# Nanobody swaps against cytochrome c oxidase assembly factor 6 homolog

Target, cytochrome c oxidase assembly factor 6 homolog: MAAPSMKERQACWGARDLYWRCLDDNAEDAARCQKLRSSFEASCPQQWIKYFDKRRDYLKFKEKFEAGGFQSSQSTENS

Starting nanobody, numbered sequentially along the chain: QVQLQESGGGLVQPGGSLRLSCAASGSSFRDSDVGWYRQAPGKQREPVAISEKSGRTLYAEPVKGRFTISRDNAQNKVYLQMNSLKPEDTAVYYCWLMNEREMIFSWGQGTQVTVSS

This is the structural model for those sequences.
């Protein structure tokens, strides 16, 4: 599959951001964001959709490291 | 695409050590975030450690002070040194690689670590 043009990338990222914003605002409830999910899927190549889904999971996991009482600087001093 | 191959797992007694290795091919490893997660039978995947391309390292609370992640950008390898192993560390350990610019997120087939007397 050929790489999307710049205009297609902007549309894809825009649709992704709207969908991700909806998930943020609705406690990760994808059923409430189905319309935006459909737009995201229509705007992006399937391979990129798979990547962005994995990347969101990674970012949410990483937020837990940084926000959830996890302060990495405290533990590195105990080797 | 990226191919990842874990190695170094095995059976070890509590208190022992293992060093996991992960060899990566097919991408710009230096420009990638890499790391490890694990999954024990009947449990959800859980994070273990991250080595960001910036050089920053992050560890899940249960492994802080016992595990050390490192990377070798020249050989395209990431390592997990696991010390003071406990039975609760028993799991399949998977390495993963994420490259944002290339839009790649991959993980390997896993290596079994069993901590038992």
């Amino acid at each position: 599959m050929a790489a999307p043009s710049m205009k297609e990338r902007q549309a894809c990222w825009g649709a992704r951001d709207l969908y991700w914003r909806c998930l943020d605002d609705n406690a990760e409830d994808a059923a409430r964001c189905q319309k935006l999910r459909s737009s995201f899927e229509a705007s992006c190549p399937q391979q990129w959709i798979k990547y962005f889904d994995k990347r969101r999971d990674y970012l949410k996991f990483k937020e837990k490291f940084e926000a959830g009482g996890f302060q990495s600087s405290q533990s590195t001093e105990n080797s | 695409q990226v191919q990842l191959q874990e190695s170094g797992g095995g059976l070890v007694q509590p208190g022992g050590s293992l060093r996991l290795s992960c060899a990566a091919s097919g991408s710009s490893f230096r420009d990638s975030d890499v790391g490890w997660y694990r999954q024990a039978p009947g449990k959800q995947r859980e994070p273990v450690a991250i080595s960001e391309k910036s050089g920053r390292t992050l560890y899940a609370e249960p492994v802080k002070g016992r595990f050390t992640i490192s990377r070798d950008n020249a050989q395209n390898k990431v390592y997990l040194q696991m010390n003071s192993l406990k039975p609760e560390d028993t799991a399949v350990y998977y390495c993963w690689l994420m490259n944002e610019r290339e839009m790649i997120f991959s993980w390997g087939q896993g290596t079994q670590v069993t901590v038992s007397s």

All structures and binding outcomes here are predictions, with no measured affinities behind them.

## M103R

The binder's M103, in CDR3, rests against the target's W48, Y51 and F52. Arginine here is predicted to be damaging, and the starting design stays. The mutant has no reliable docking geometry, plausibly because this aromatic patch offers no acid to pair with a positive charge.

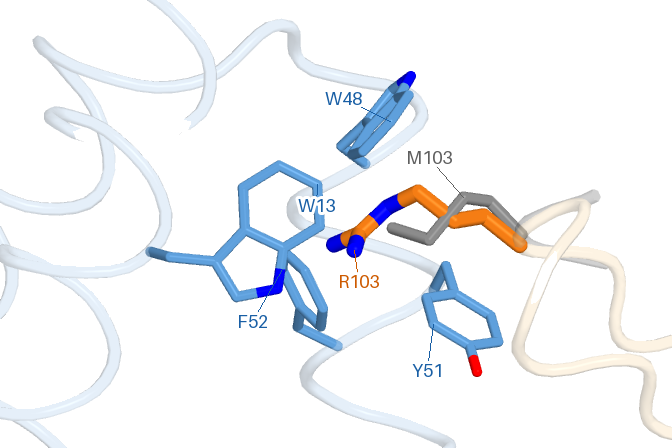
M103R laid onto the earlier pose near target W13, W48, Y51 and F52, with the old side chain gray, the new one orange and target residues blue. Only one of the repeated predictions is pictured each time, with dashes for its possible hydrogen bonds; some don't hold up in repeat predictions, and the text doesn't count them.

## L58I

In CDR2, L58 lies against the target's K62, F65 and F70. The swap to isoleucine is predicted to be tolerated, with no gain, and is not kept. I58 retains only F65, and the binder's I50 loses target F61, so these lost contacts seem dispensable.

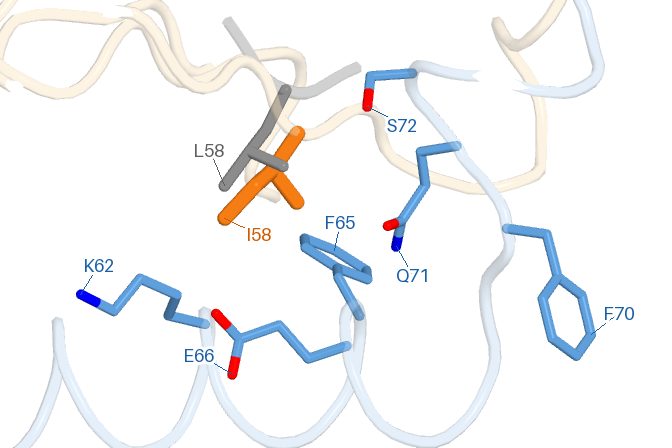
L58I with target K62, F65, E66 and F70.

## N99L

N99 in CDR3 only grazes target Y51. Leucine is predicted to be neutral and is not adopted. It makes no lasting target contact, so its extra hydrophobic surface probably goes unused.

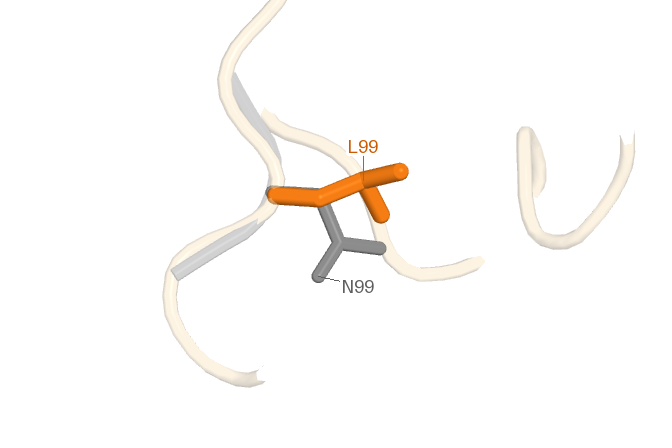
N99L, with no target residue close enough to draw.

## I50V/L58S/F105E

In CDR2, I50 meets target Y58 and F61, while L58 meets K62, F65 and F70. F105 in CDR3 lies along target Y51, K54, R55 and Y58, with a backbone hydrogen bond to K54. Together, the swaps are predicted to be damaging and are dropped. No trustworthy pose emerges. Shedding so much hydrophobic surface without compensation may be responsible, but no single swap can be blamed.

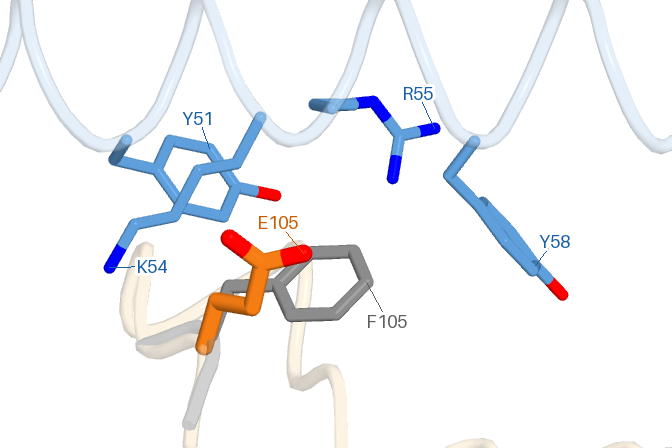
F105E laid onto the earlier pose near target Y51, K54, R55 and Y58.

## M98L/M103P/I104L

Within CDR3, M98 contacts target Y51 and Y58, M103 sits against W48, Y51 and F52, and I104 brushes Y51. This mutant is predicted to be damaging and is set aside. Its placement on the target is uncertain. Proline could distort the loop, although its effect cannot be separated from that of the leucines.

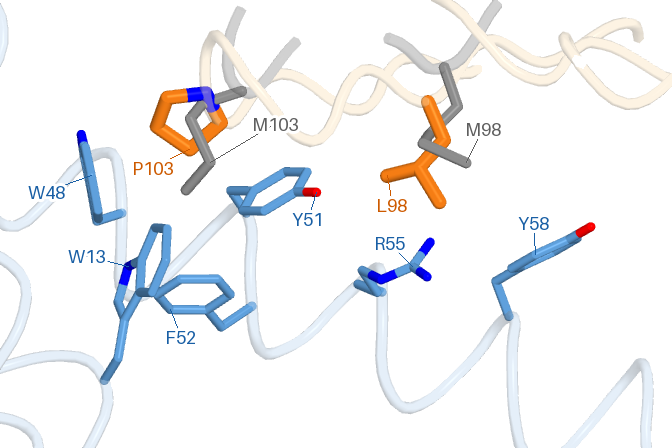
M103P and M98L with target W13, W48, Y51, F52, R55 and Y58.

## E52D/I104L/F105Y

E52 in CDR2 forms a salt bridge with target K62 but also sits near the like-charged E66. I104 skims target Y51, and F105 spans Y51, K54, R55 and Y58. The combination is predicted to be tolerated, leaving the starting design in place. D52 keeps the bridge, L104 still skims Y51, and Y105 shifts to K50, Y51 and K54. Each swap largely preserves side-chain chemistry, which may explain the unchanged result.

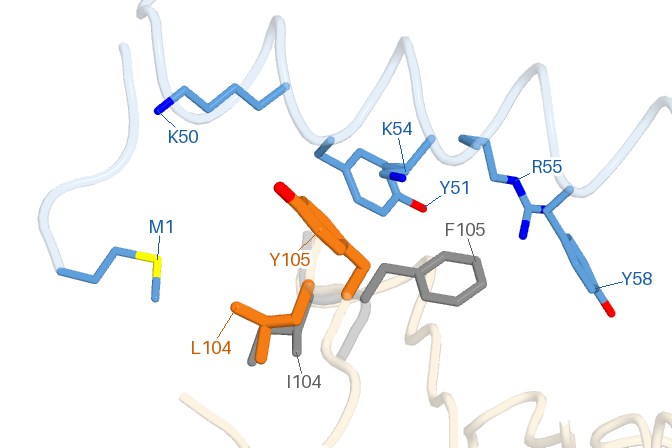
F105Y and I104L with target K50, Y51, K54, R55 and Y58.

## I50K

The binder's I50 leans on the target's Y58 and F61 rings. A lysine is predicted to be damaging and is not retained. No dependable complex is modelled. The swap likely pushes a charge into a hydrophobic contact, close to the target's positive K62.

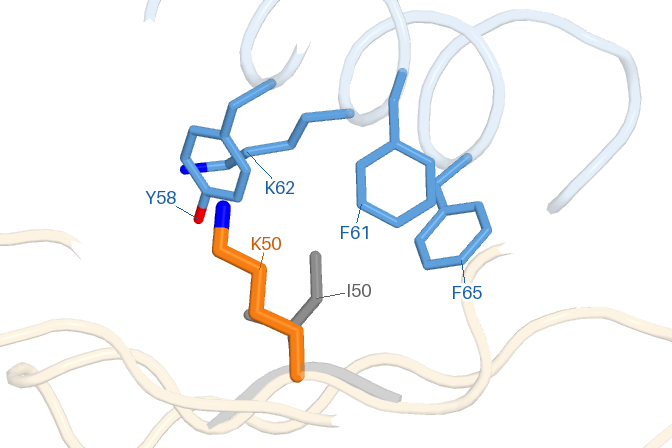
I50K laid onto the earlier pose near target Y58, F61, K62 and F65.

## Y59H/M98D/F105E

Y59 in CDR2 lightly touches target F65. M98 lies against target Y51 and Y58, and F105 against Y51, K54, R55 and Y58. The mutant is predicted to be advantageous and becomes the best design so far.

D98 hydrogen-bonds to target Y51 and forms a salt bridge with R55, E105 pairs with K54, and H59 has no stable contact. The binder's E100 gains target W13 and a salt bridge with R16, and its R101 gains a backbone hydrogen bond to R9. The binder's I50 loses target F61, and its W107 loses K54. Acids facing this basic stretch of helix probably help, though the swaps are not tested singly.

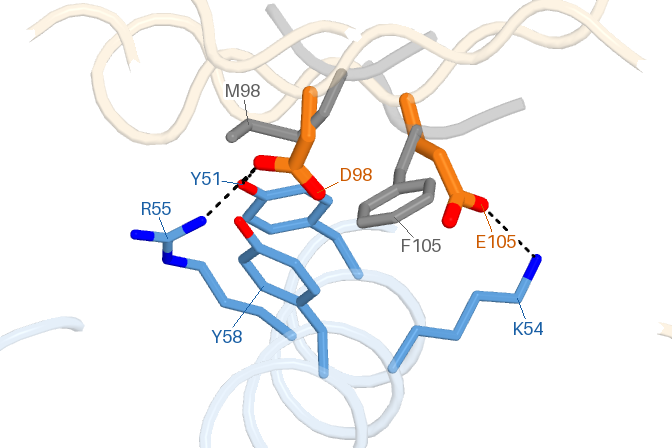
F105E and M98D with target Y51, K54, R55 and Y58.

## I104Y

I104 in CDR3 makes only glancing contact with target Y51. Tyrosine is predicted to be strongly advantageous, and this mutant takes over as the best design so far. Y104 is just as peripheral, although the binder's D33 now nestles against target Y58. The contacts do not explain so large a gain; the ring may support the loop's shape.

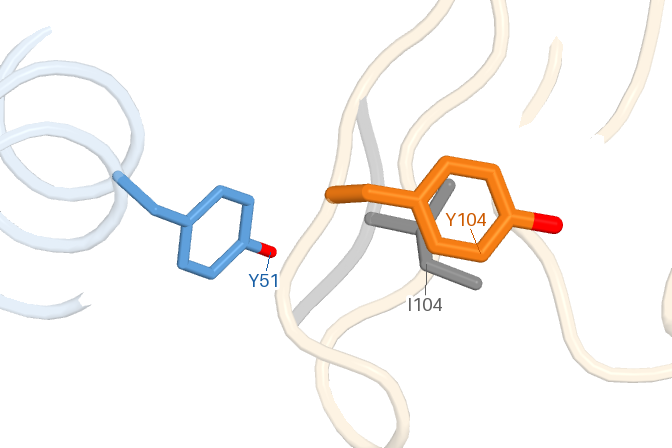
I104Y with target Y51.

## I50V

At this stage I50 rests on target Y58 alone. Shortening it to valine is predicted to be damaging, so isoleucine stays. V50 still reaches Y58, and the binder's D33 even gains a salt bridge with target R55. The contacts leave the setback unexplained, though valine may fit less snugly among these neighbours.

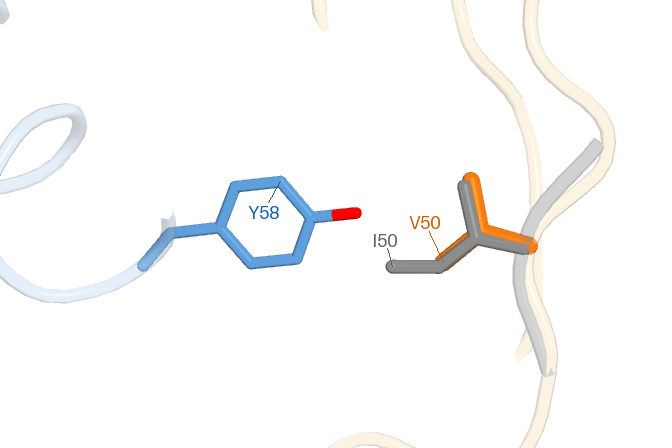
I50V beside target Y58, with the old binder laid onto the new pose.

## H59Y

The binder's H59 now just brushes target F65. Restoring tyrosine is predicted to be tolerated but brings no benefit, and histidine remains. Y59 only grazes F65 and S73, suggesting that the earlier three-swap gain owes more to the acids than to Y59H.

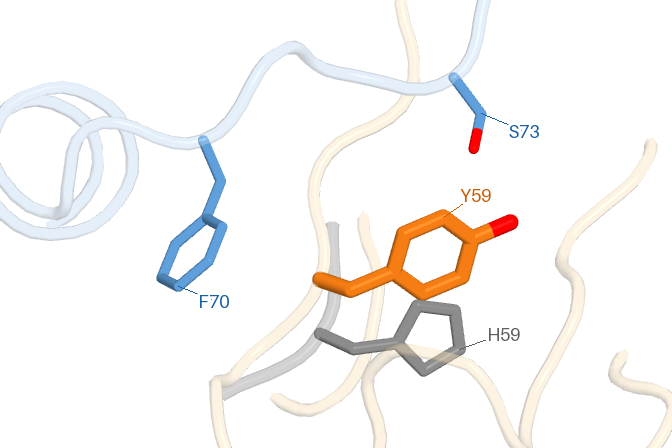
H59Y with target F70 and S73.

## D33W/R101F/Y104L

D33 in CDR1 sits against target Y58 and hydrogen-bonds to it. In CDR3, R101 makes a backbone hydrogen bond to target R9, and Y104 skims Y51. These swaps are predicted to be severely damaging and are discarded. The mutant cannot be placed reliably. Crowding by tryptophan and loss of the binder's Y104 ring are both possible causes.

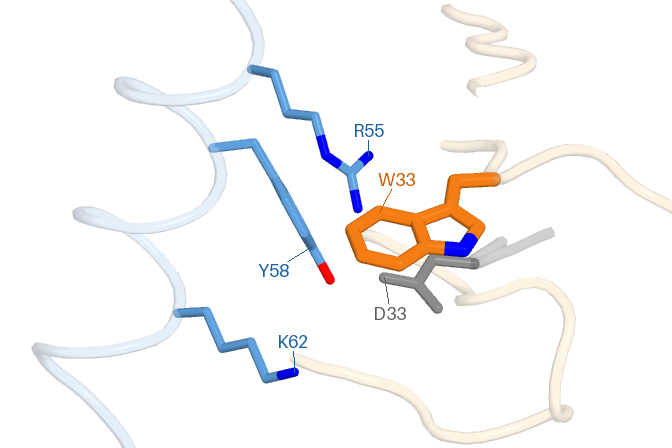
D33W with target R55, Y58 and K62.

## M103V

M103 now touches target W13 as well as W48, Y51 and F52. Valine is predicted to be damaging, and methionine is kept. V103 reaches the same residues, so the difference may lie in fit: a short, branched side chain probably fills this aromatic pocket less well than a long, flexible one.

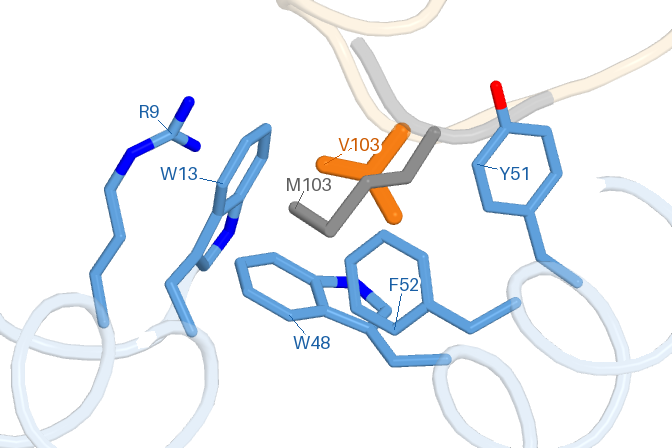
M103V with target R9, W13, W48, Y51 and F52.

## Y104D

The binder's Y104 has only a fringe contact with target Y51. An aspartate is predicted to be highly damaging and is not carried forward. D104 still grazes Y51, but the binder's D33 fits less closely against target Y58, and its E100 loses W13. These distant losses suggest that tyrosine helps position the binder indirectly.

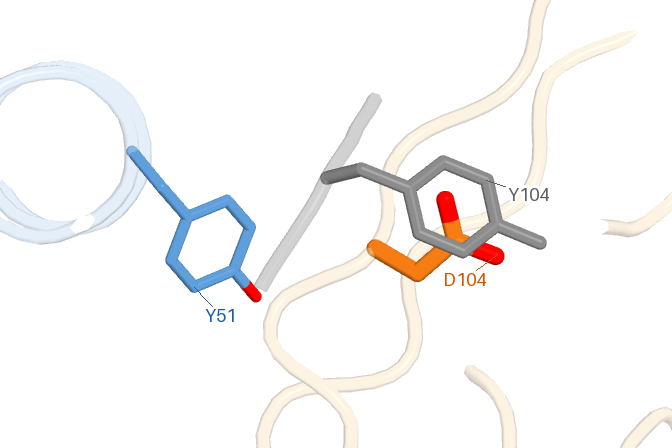
Y104D with target Y51.

## L58F

The binder's L58 still lies against target K62, F65 and F70. For phenylalanine the predicted effect is neutral, and the best design so far is unchanged. The ring keeps K62 and F65 while trading F70 for E66, so extra bulk appears to add little here.

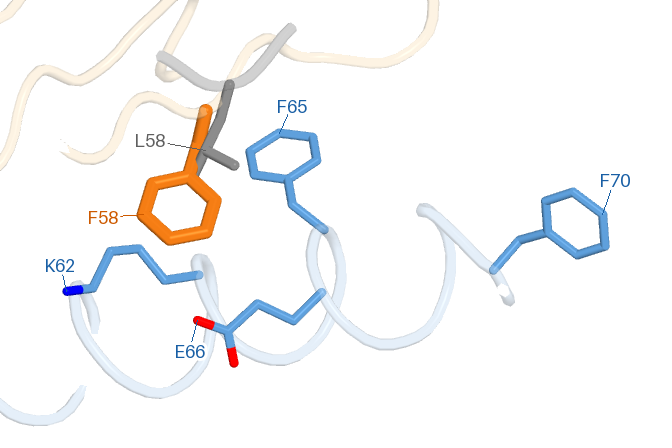
L58F with target K62, F65, E66 and F70.

## I50V/E52D/L58S

In CDR2, I50 contacts target Y58, E52 pairs with K62, and L58 meets K62, F65 and F70. This set is predicted to be advantageous and gives the new best design so far.

V50 touches target Y58 and K62, D52 presses against K62 and keeps the salt bridge despite nearby E66, and S58 hydrogen-bonds to E66. The binder's D33 gains a salt bridge with target R55, and its N99 a backbone hydrogen bond to Y51. Since I50V alone is unfavorable, the smaller side chains may work jointly to let the binder settle closer.

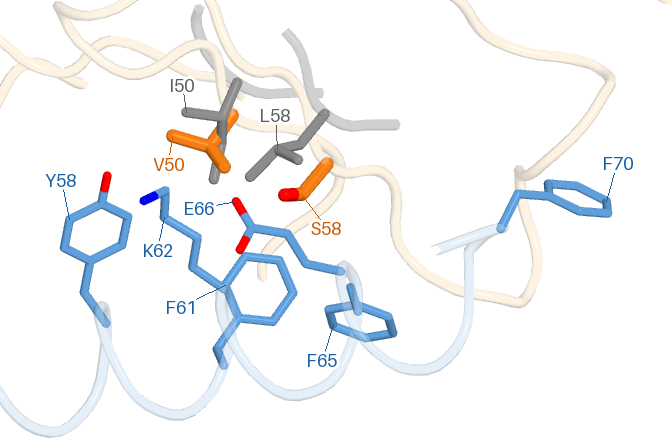
L58S and I50V with target Y58, F61, K62, F65, E66 and F70.

## S58G

The binder's S58 hydrogen-bonds to target E66. Removing its side chain is predicted to be tolerated without improvement, so serine stays. G58 merely brushes target F65, and the binder's V50 loses K62. The hydrogen bond therefore seems to contribute little.

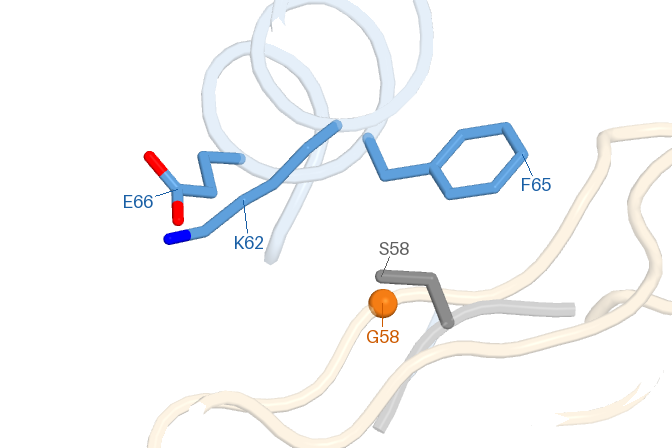
S58G with target K62, F65 and E66.

## D33Q/M103Q/Y104W

D33 engages target R55 and Y58, M103 sits among W13, W48, Y51 and F52, and Y104 grazes Y51. The mutant is predicted to be very damaging and is left behind. It yields no credible pose. Losing a salt bridge, placing an amide in the aromatic pocket and enlarging a CDR3 ring could each contribute.

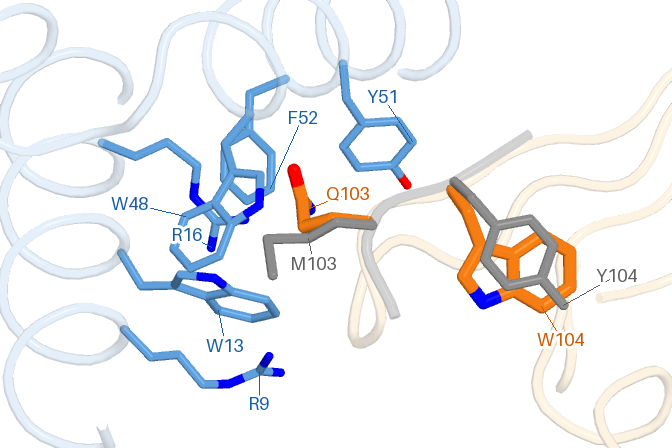
M103Q and Y104W laid onto the earlier pose near target W13, W48, Y51 and F52.

## R56K

R56 in CDR2, originally salt-bridged to target E66, now hardly reaches it. The swap to lysine is predicted to be advantageous and is kept. K56 lies against E66 and restores the bridge, while the binder's A60 gains target F61 and its V50 loses K62. Lysine's compact charged tip may suit the remodelled CDR2 better.

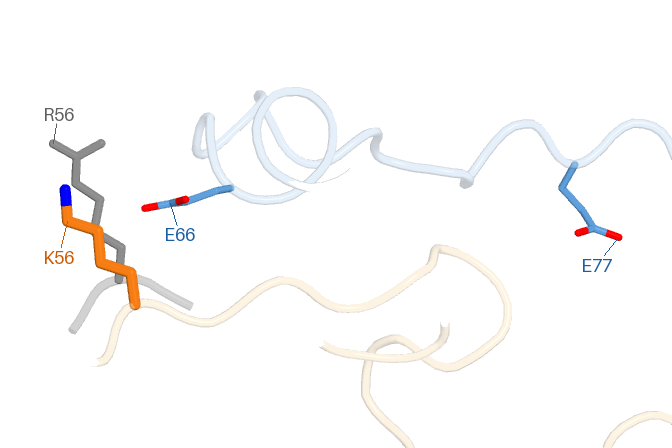
R56K with target E66 and E77.

## The resulting design

The best design overall carries I50V/E52D/R56K/L58S/Y59H/M98D/I104Y/F105E and is predicted to bind far better than the start, with a confidently modelled interface.

Final sequence: QVQLQESGGGLVQPGGSLRLSCAASGSSFRDSDVGWYRQAPGKQREPVAVSDKSGKTSHAEPVKGRFTISRDNAQNKVYLQMNSLKPEDTAVYYCWLDNEREMYESWGQGTQVTVSS

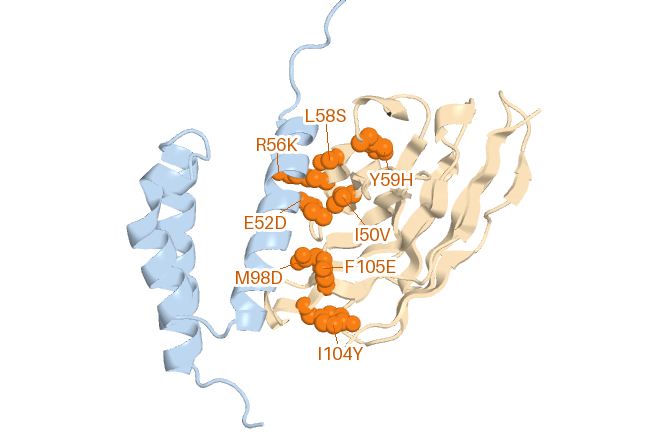
The final complex, with the target pale blue, the binder pale orange and side chains that differ from the start as orange spheres.

## What this target wants from a binder

The predictions favor acids facing the target's basic residues. The binder's D33, D98 and E100 surround target R55, with E100 also reaching R16. Binder E105 pairs with target K54, and D52 with K62. Opposite the target's acidic E66, lysine is preferred at binder position 56.

The target's aromatic residues appear to need well-fitted hydrophobic partners. Methionine is favored at binder position 103, among target W13, W48, Y51 and F52. Binder W96 and V50 cover target Y58, and V50 joins the framework's P47 and A60 against F61. Tyrosine at binder position 104 brings the largest predicted gain despite minimal target contact, while positions 58 and 59 are permissive.

The predictions argue against a positive charge at binder position 50 or 103, valine at 103 and aspartate at 104. Context also matters: I50V, L58S and F105E are predicted to be damaging together in the starting design, yet all appear in the final one, alongside D52, D98 and Y104.